# Nanobody substitutions at a strand and helix surface of a GIY-YIG domain protein

A lysine, with its long aliphatic stem and charged tip, stood out among the tyrosine, leucine and isoleucine residues of one strand of the target, a GIY-YIG domain-containing protein from the Patescibacteria group. That strand and the neighbouring helices and loops formed the site considered here for a 122-residue nanobody. All structures and binding effects were computed by models, and none was measured experimentally.

Target sequence: MFYVYALISLKNKRLYIGYTNDLRRRVKEHNTNGSIYTSKNKPYKLIYYEAFIEKLDATKQEKFYKSGYGREVLNGKIENSLRNLRA

Starting nanobody: EVKLVESGGGLVQPGGSLRLSCAASGFTFSIGSMAWYRQTPGKQRDLVADIDFLGVAIYGDSVKGRFTISRDNTKNTVYLQMNSLKPEDTAVYYCTALEMRGGVVRALEVSWGQGTQVTVSS

Predicted complex (target, then binder):
């Protein structure tokens, strides 16, 4: 399985979008010193993911959610989580 | 709707320990995470600890190293082990659960319990 996922930093309240084939390992890495992009704003909470059988479907979706329009679509899917976690 | 029942609160002396429990029921989808928040009168709720379905735990800065969140793998129950309690830990402790719909698309909802009082005083 291949995953596209969204984390929220509990420090600065910003989203991080990523891709992985091992969701548990990757989320754990973001909350340790295993990722240079996220290590400064720990802790991170997993709030959304999508699972794909095919890698290319996952990477295509990751690219979409990293676009301006794709981010708006994602924000709509998780609006309650964002409201509760940013309050 | 998810129902959360907290237990294990009480009166304890500084330096003491308590173990809080929270059982979830009535959920339609899988529970994505469970957490403890605390609130003192007139203040906002503060995150104490959060554990997700992957077993990844997150702690508030003021409790790191003293409190431990854990999840019973056979139940939708989480525990908060509180050691080295201080008067500043006095608060109502609320359990929360974040429901996740499995698969490609999911709806996220946050449910709250009624709270359990923890009082740390000599």
């Amino acid at each position: 399985m291949f995953y596209v996922y969204a984390l929220i930093s509990l420090k600065n309240k910003r989203l991080y979008i990523g891709y992985t084939n091992d969701l548990r390992r990757r989320v754990k890495e973001h909350n340790t010193n295993g990722s240079i992009y996220t290590s400064k704003n720990k802790p991170y909470k997993l709030i959304y993911y999508e699972a794909f059988i095919e890698k290319l479907d996952a990477t295509k979706q990751e690219k979409f959610y990293k676009s301006g329009y794709g981010r708006e679509v994602l924000n709509g899917k998780i609006e309650n989580s964002l409201r509760n976690l940013r309050a | 709707e998810v129902k959360l029942v907290e237990s294990g609160g009480g009166l304890v002396q500084p330096g003491g320990s308590l173990r809080l429990s929270c059982a979830a029921s009535g959920f339609t989808f899988s529970i994505g995470s469970m957490a403890w928040y605390r609130q003192t009168p007139g203040k906002q709720r503060d995150l104490v600890a959060d554990i997700d379905f992957l077993g990844v735990a997150i702690y508030g800065d003021s409790v790191k190293g003293r409190f431990t969140i854990s999840r019973d793998n056979t139940k939708n129950t989480v525990y908060l082990q509180m050691n080295s309690l201080k008067p500043e830990d006095t608060a109502v402790y609320y359990c929360t659960a974040l429901e996740m719909r499995g698969g490609v698309v999911r709806a996220l909802e946050v449910s709250w319990g009624q709270g359990t009082q923890v009082t740390v005083s000599s």

Residues were numbered sequentially along each chain, without an antibody numbering scheme. Each variant was made from, and compared with, the best design up to that point, called the template.

## Phe53Leu and Val110Pro

Phe53Leu with Val110Pro amounted to a predicted downgrade to binding. The pair removed an aromatic ring from CDR2 and restricted the backbone of CDR3. Neither the starting nanobody nor the variant could be placed reliably on the target, so contacts offered no explanation.

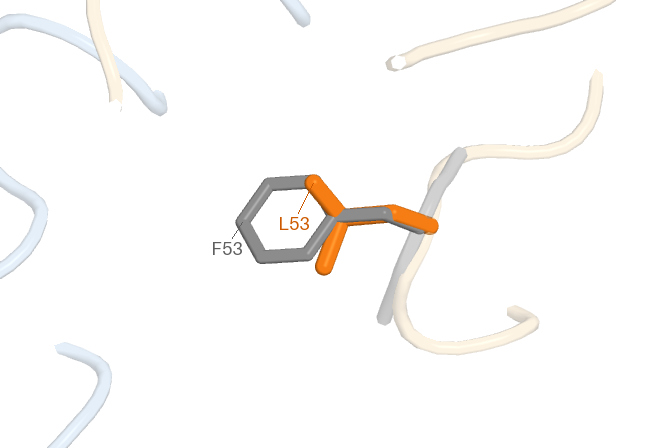
Phe53Leu, with the template laid onto the variant's pose and no target residue near enough to draw; close-ups show old side chains in gray, new ones in orange and target residues in blue. Here and below, any dashes link polar atoms that lie close in one sampled model; the discussion ignores those that don't recur across predictions.

## Ser33Thr and Glu109Arg

Ser33Thr with Glu109Arg weakened predicted binding. The first added a methyl group beside a hydroxyl in CDR1, and the second reversed a charge in CDR3. The binding mode remained uncertain, and the loss could not be assigned to either substitution.

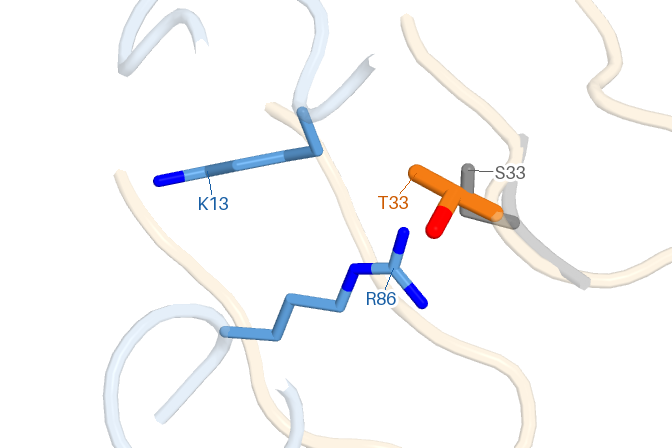
Ser33Thr with target Lys13 and Arg86, the template laid onto the variant's pose.

## Leu98Ile and Val104Thr

There was reason to expect that Leu98Ile with Val104Thr made binding weaker. Both CDR3 substitutions roughly preserved size, one moving a branch closer to the backbone and the other exchanging a methyl for a hydroxyl. Without a dependable pose, the cause stayed open.

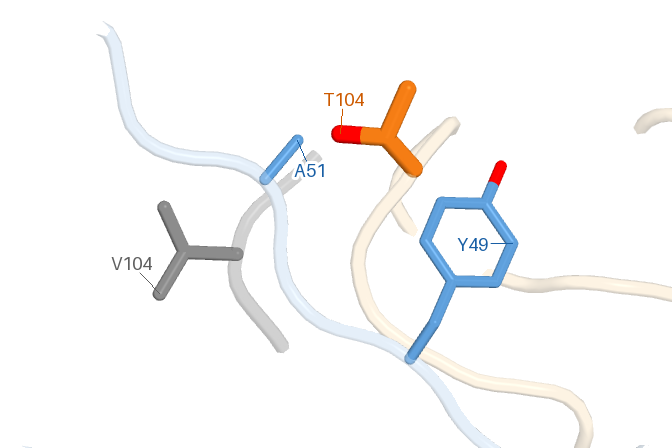
Val104Thr with target Tyr49 and Ala51, the template laid onto the variant's pose.

## Asp50Gln and Leu108Thr

For the variant carrying Asp50Gln and Leu108Thr, binding was predicted to deteriorate. CDR2 lost a negative charge, and CDR3 exchanged a hydrophobic side chain for a smaller, more polar one. Again there were no trustworthy contacts to interpret.

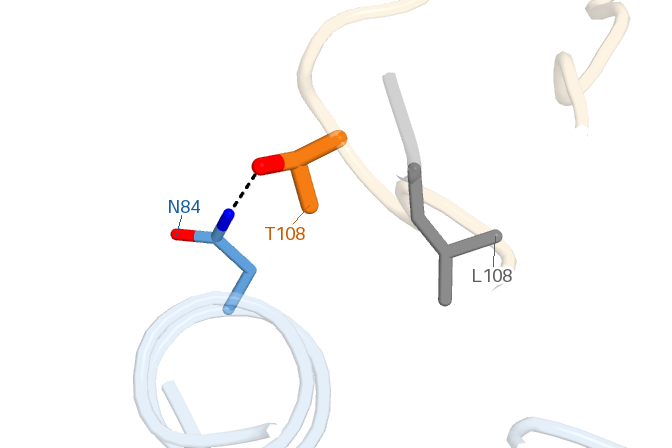
Leu108Thr with target Asn84, the template laid onto the variant's pose.

## Phe53Leu

Computed affinity after Phe53Leu alone stood below that of the template, still the starting nanobody. Replacing the CDR2 ring was therefore unfavourable even without Val110Pro. This suggested a preference for a broad aromatic surface, although neither model settled on a partner for it.

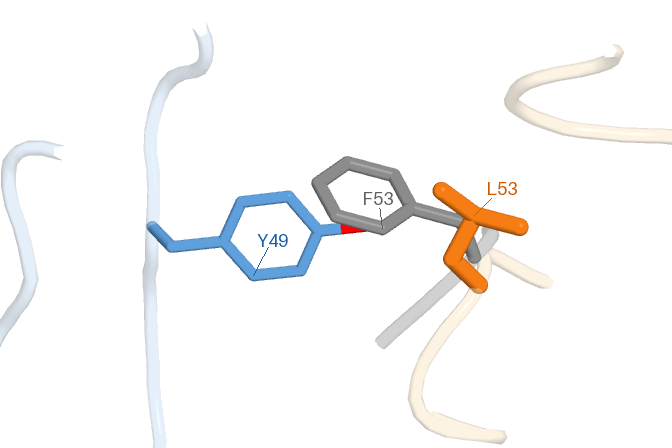
Phe53Leu with target Tyr49, the template laid onto the variant's pose.

## Val105Leu

Val105Leu was a predicted upgrade to binding and was carried forward. With this CDR3 side chain one carbon longer, the nanobody adopted a credible pose for the first time. Leu105 packed against target Lys45 and Ile47, while its backbone formed hydrogen bonds to the backbone of target Ile47 and to target Ser81. The longer reach plausibly let leucine cover the nonpolar stem of the lysine and so steady the loop along the target strand.

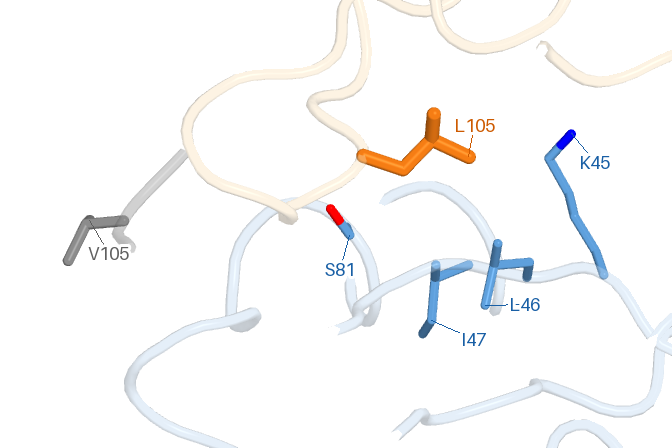
Val105Leu with target Lys45, Leu46, Ile47 and Ser81, the earlier binder laid onto the variant's pose.

## Leu105Tyr

Leu105Tyr weakened modelled binding. Leucine had rested on target Lys45 and Ile47, whereas the tyrosine variant had no well-defined placement. A rigid, hydroxyl-bearing ring may have been too bulky at a position where the two backbones came close enough to hydrogen-bond.

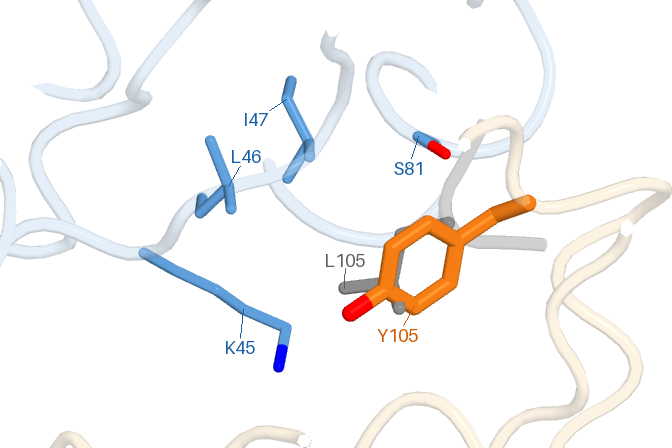
Leu105Tyr with target Lys45, Leu46, Ile47 and Ser81.

## Ser33Ile

There was reason to expect that Ser33Ile made binding much weaker. In the template, this CDR1 serine formed a hydrogen bond to target Lys45; with isoleucine, the pose became unreliable. The likely costs were the loss of the hydroxyl and the arrival of a larger hydrocarbon beside a charged amino group that needed polar partners.

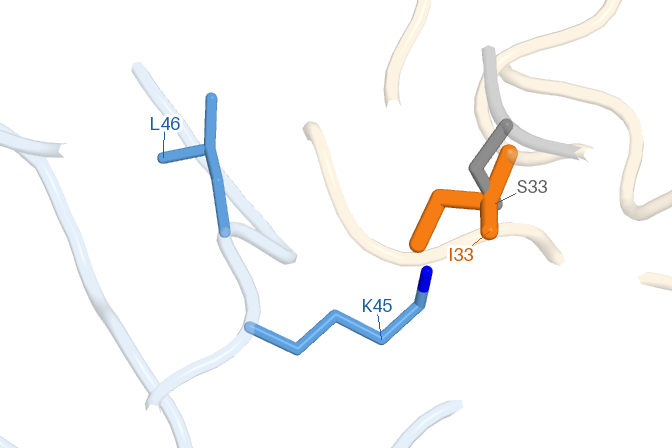
Ser33Ile with target Lys45 and Leu46, the variant laid onto the template's pose.

## Gly103Val

For the Gly103Val variant, binding was predicted to deteriorate sharply. Gly103 in CDR3 had made a main-chain hydrogen bond with the backbone of target Tyr49, and the variant could not be docked with confidence. Glycine permits close approaches and backbone angles that β-branched valine resists, so the substitution may have disrupted the loop shape needed for this pairing.

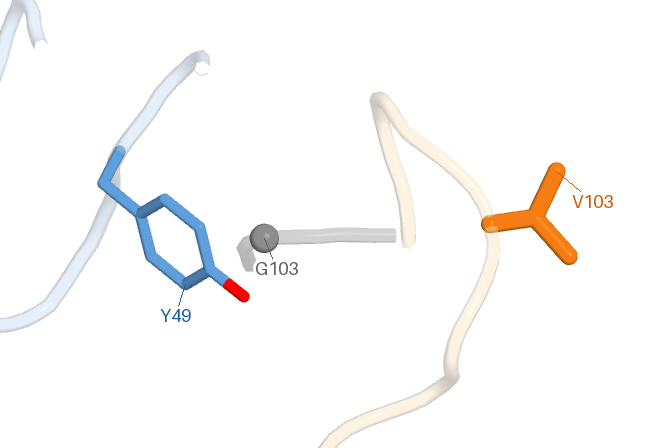
Gly103Val with target Tyr49, the variant laid onto the template's pose.

## Leu98Met and Glu109Arg

Predicted affinity after Leu98Met and Glu109Arg stood above that of the template, and both CDR3 substitutions joined Val105Leu. Binder residue 98 only grazed target Lys45, whether as leucine or as the more flexible methionine, and residue 109 made no persistent target contact with either charge. The contacts thus did not explain the gain. Glu109Arg had also appeared in an unfavourable pair with Ser33Thr, but neither variant isolated its effect.

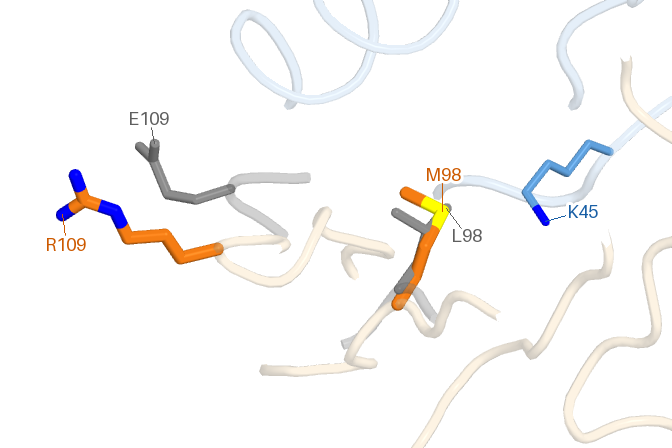
Leu98Met and Glu109Arg with target Lys45.

## Leu54Asn and Ile58Leu

Leu54Asn with Ile58Leu represented a large downgrade to predicted binding. In the template's CDR2, Leu54 lay against the target helix at Leu23 and Arg24, with a backbone hydrogen bond to the arginine, and Ile58 contacted target Leu10, Pro43 and Lys45. The variant lacked a dependable pose. A polar amide may have suited the helix patch poorly, or altered branching at position 58 may have spoiled the fit; the two effects could not be separated.

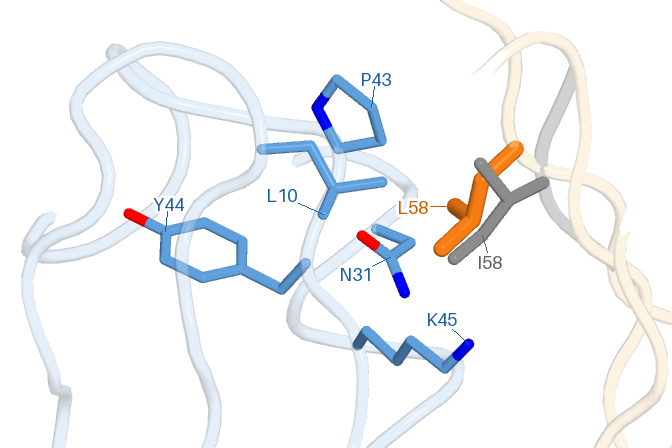
Ile58Leu with target Leu10, Asn31, Pro43, Tyr44 and Lys45.

## Leu105Val

Leu105Val, a return to the starting residue, weakened predicted binding. In this background the pose survived. Valine kept the backbone hydrogen bonds to target Ile47 and Ser81 and still packed against Ile47, but the packing against target Lys45 was lost. This supported the inference that leucine's advantage lay in reaching the lysine.

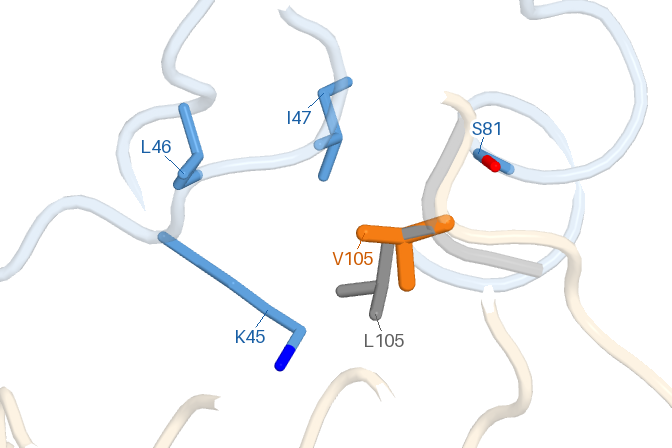
Leu105Val with target Lys45, Leu46, Ile47 and Ser81.

## Phe53Tyr and Leu54Ile

Phe53Tyr with Leu54Ile was expected to make binding far weaker. Binder Phe53 had sat against target Leu46 and Tyr49, next to the contacts of binder Leu54 with target Leu23 and Arg24. Although both substitutions were conservative, no reliable complex emerged. A snug hydrophobic patch could have penalized either a buried hydroxyl or a branch moved toward the backbone.

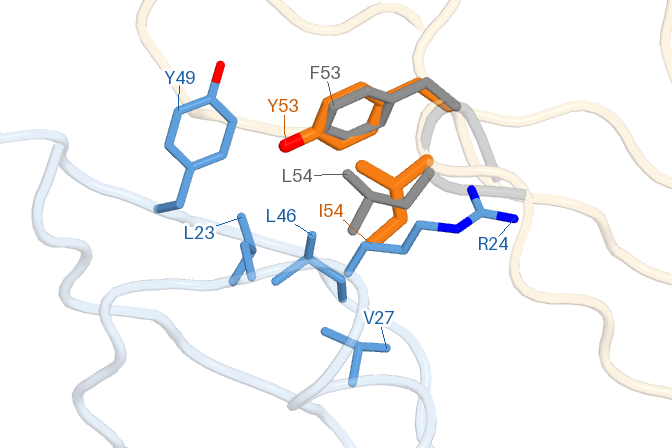
Phe53Tyr and Leu54Ile with target Leu23, Arg24, Val27, Leu46 and Tyr49.

## Leu105Glu

For the Leu105Glu variant, modelled binding deteriorated severely. Leucine's contacts with target Lys45 and Ile47 gave way to an uncertain placement. A carboxylate might have seemed a natural partner for the lysine, but this position apparently called for nonpolar packing, and a charge is costly to strip of water beside an isoleucine.

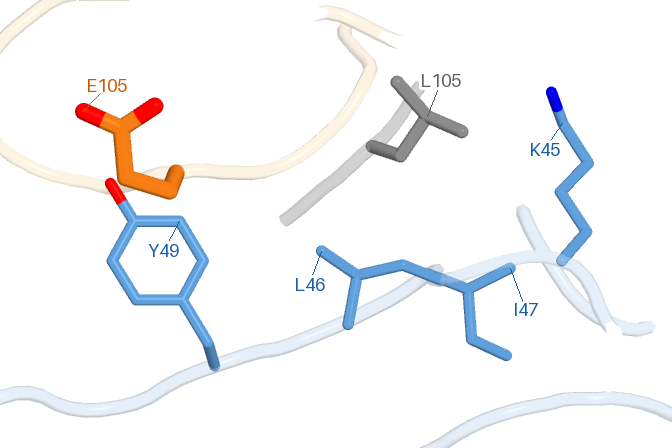
Leu105Glu with target Lys45, Leu46, Ile47 and Tyr49, the variant laid onto the template's pose.

## Ser33Tyr and Asp50Ala

Computed affinity after Ser33Tyr and Asp50Ala stood far below that of the template. Both binder residues had engaged target Lys45, Ser33 through a hydrogen bond and Asp50 through a salt bridge, and the variant had no convincing pose. Alanine removed the countercharge, while tyrosine may have crowded the lysine. Because a substitution at position 33 alone had already been very damaging, the share due to Asp50Ala remained unknown.

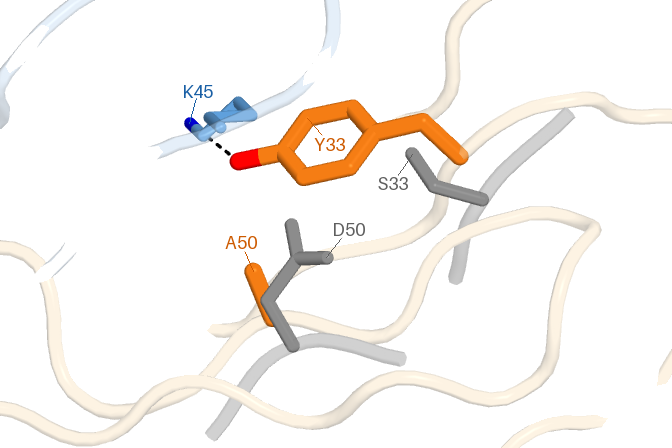
Ser33Tyr and Asp50Ala with target Lys45.

## Val104Ile and Val110Asn

Val104Ile with Val110Asn was a predicted upgrade to binding, and both were kept. In CDR3, Ile104 packed against target Tyr48 and Ile78 as valine had, and residue 110 had no lasting target contact before or after. The extra carbon may have filled the space between strand and helix better, but the unchanged partners did not establish which substitution helped. Elsewhere, binder framework Lys64 came near target Lys42, a potentially repulsive pairing.

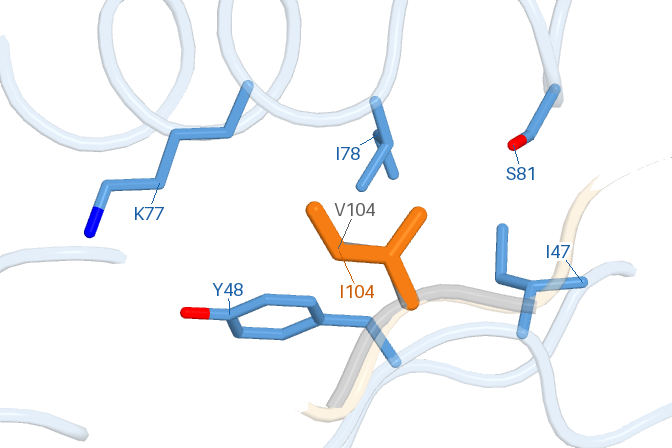
Val104Ile with target Ile47, Tyr48, Lys77, Ile78 and Ser81.

## The design with Leu98Met, Val104Ile, Val105Leu, Glu109Arg and Val110Asn

The best design combined these five CDR3 substitutions. It was predicted to bind far better than the starting nanobody, with moderate confidence in the modelled interface.

Final nanobody: EVKLVESGGGLVQPGGSLRLSCAASGFTFSIGSMAWYRQTPGKQRDLVADIDFLGVAIYGDSVKGRFTISRDNTKNTVYLQMNSLKPEDTAVYYCTAMEMRGGILRALRNSWGQGTQVTVSS

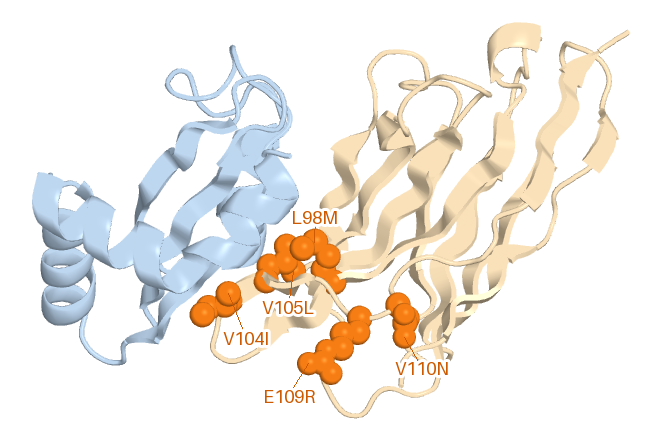
The whole final complex, with the target in pale blue, the binder in pale orange and side chains that differ from the start as orange spheres.

The predictions favoured a binder that met both parts of target Lys45, with a small hydroxyl at binder position 33 and a carboxylate at 50 for its charge, and leucine at 105 apparently for its stem. They also favoured a CDR3 paired with the target strand, the backbones of binder Gly103 and Leu105 bonding to target Tyr49 and Ile47, respectively. Hydrophobic side chains flanked this pairing in the final model: binder Ile104 on target Tyr48 and Ile78, Met100 on target Tyr49, and Met98 on target Leu85.

In CDR2, the favoured surface was nonpolar and seemingly sensitive to shape. Binder Phe53 covered target Leu46 and Tyr49, Leu54 and Val56 lay along the target helix from Leu23 to Lys28, and Ile58 ended up against target Asn31 and Pro43.

The predictions argued against a shorter, aromatic or acidic residue at binder position 105, added bulk at 33, a branched residue at 103 and loss of the ring at 53. Substitutions at 50, 54 and 58 were examined only in pairs, all unfavourable, so the models favoured keeping aspartate, leucine and isoleucine there.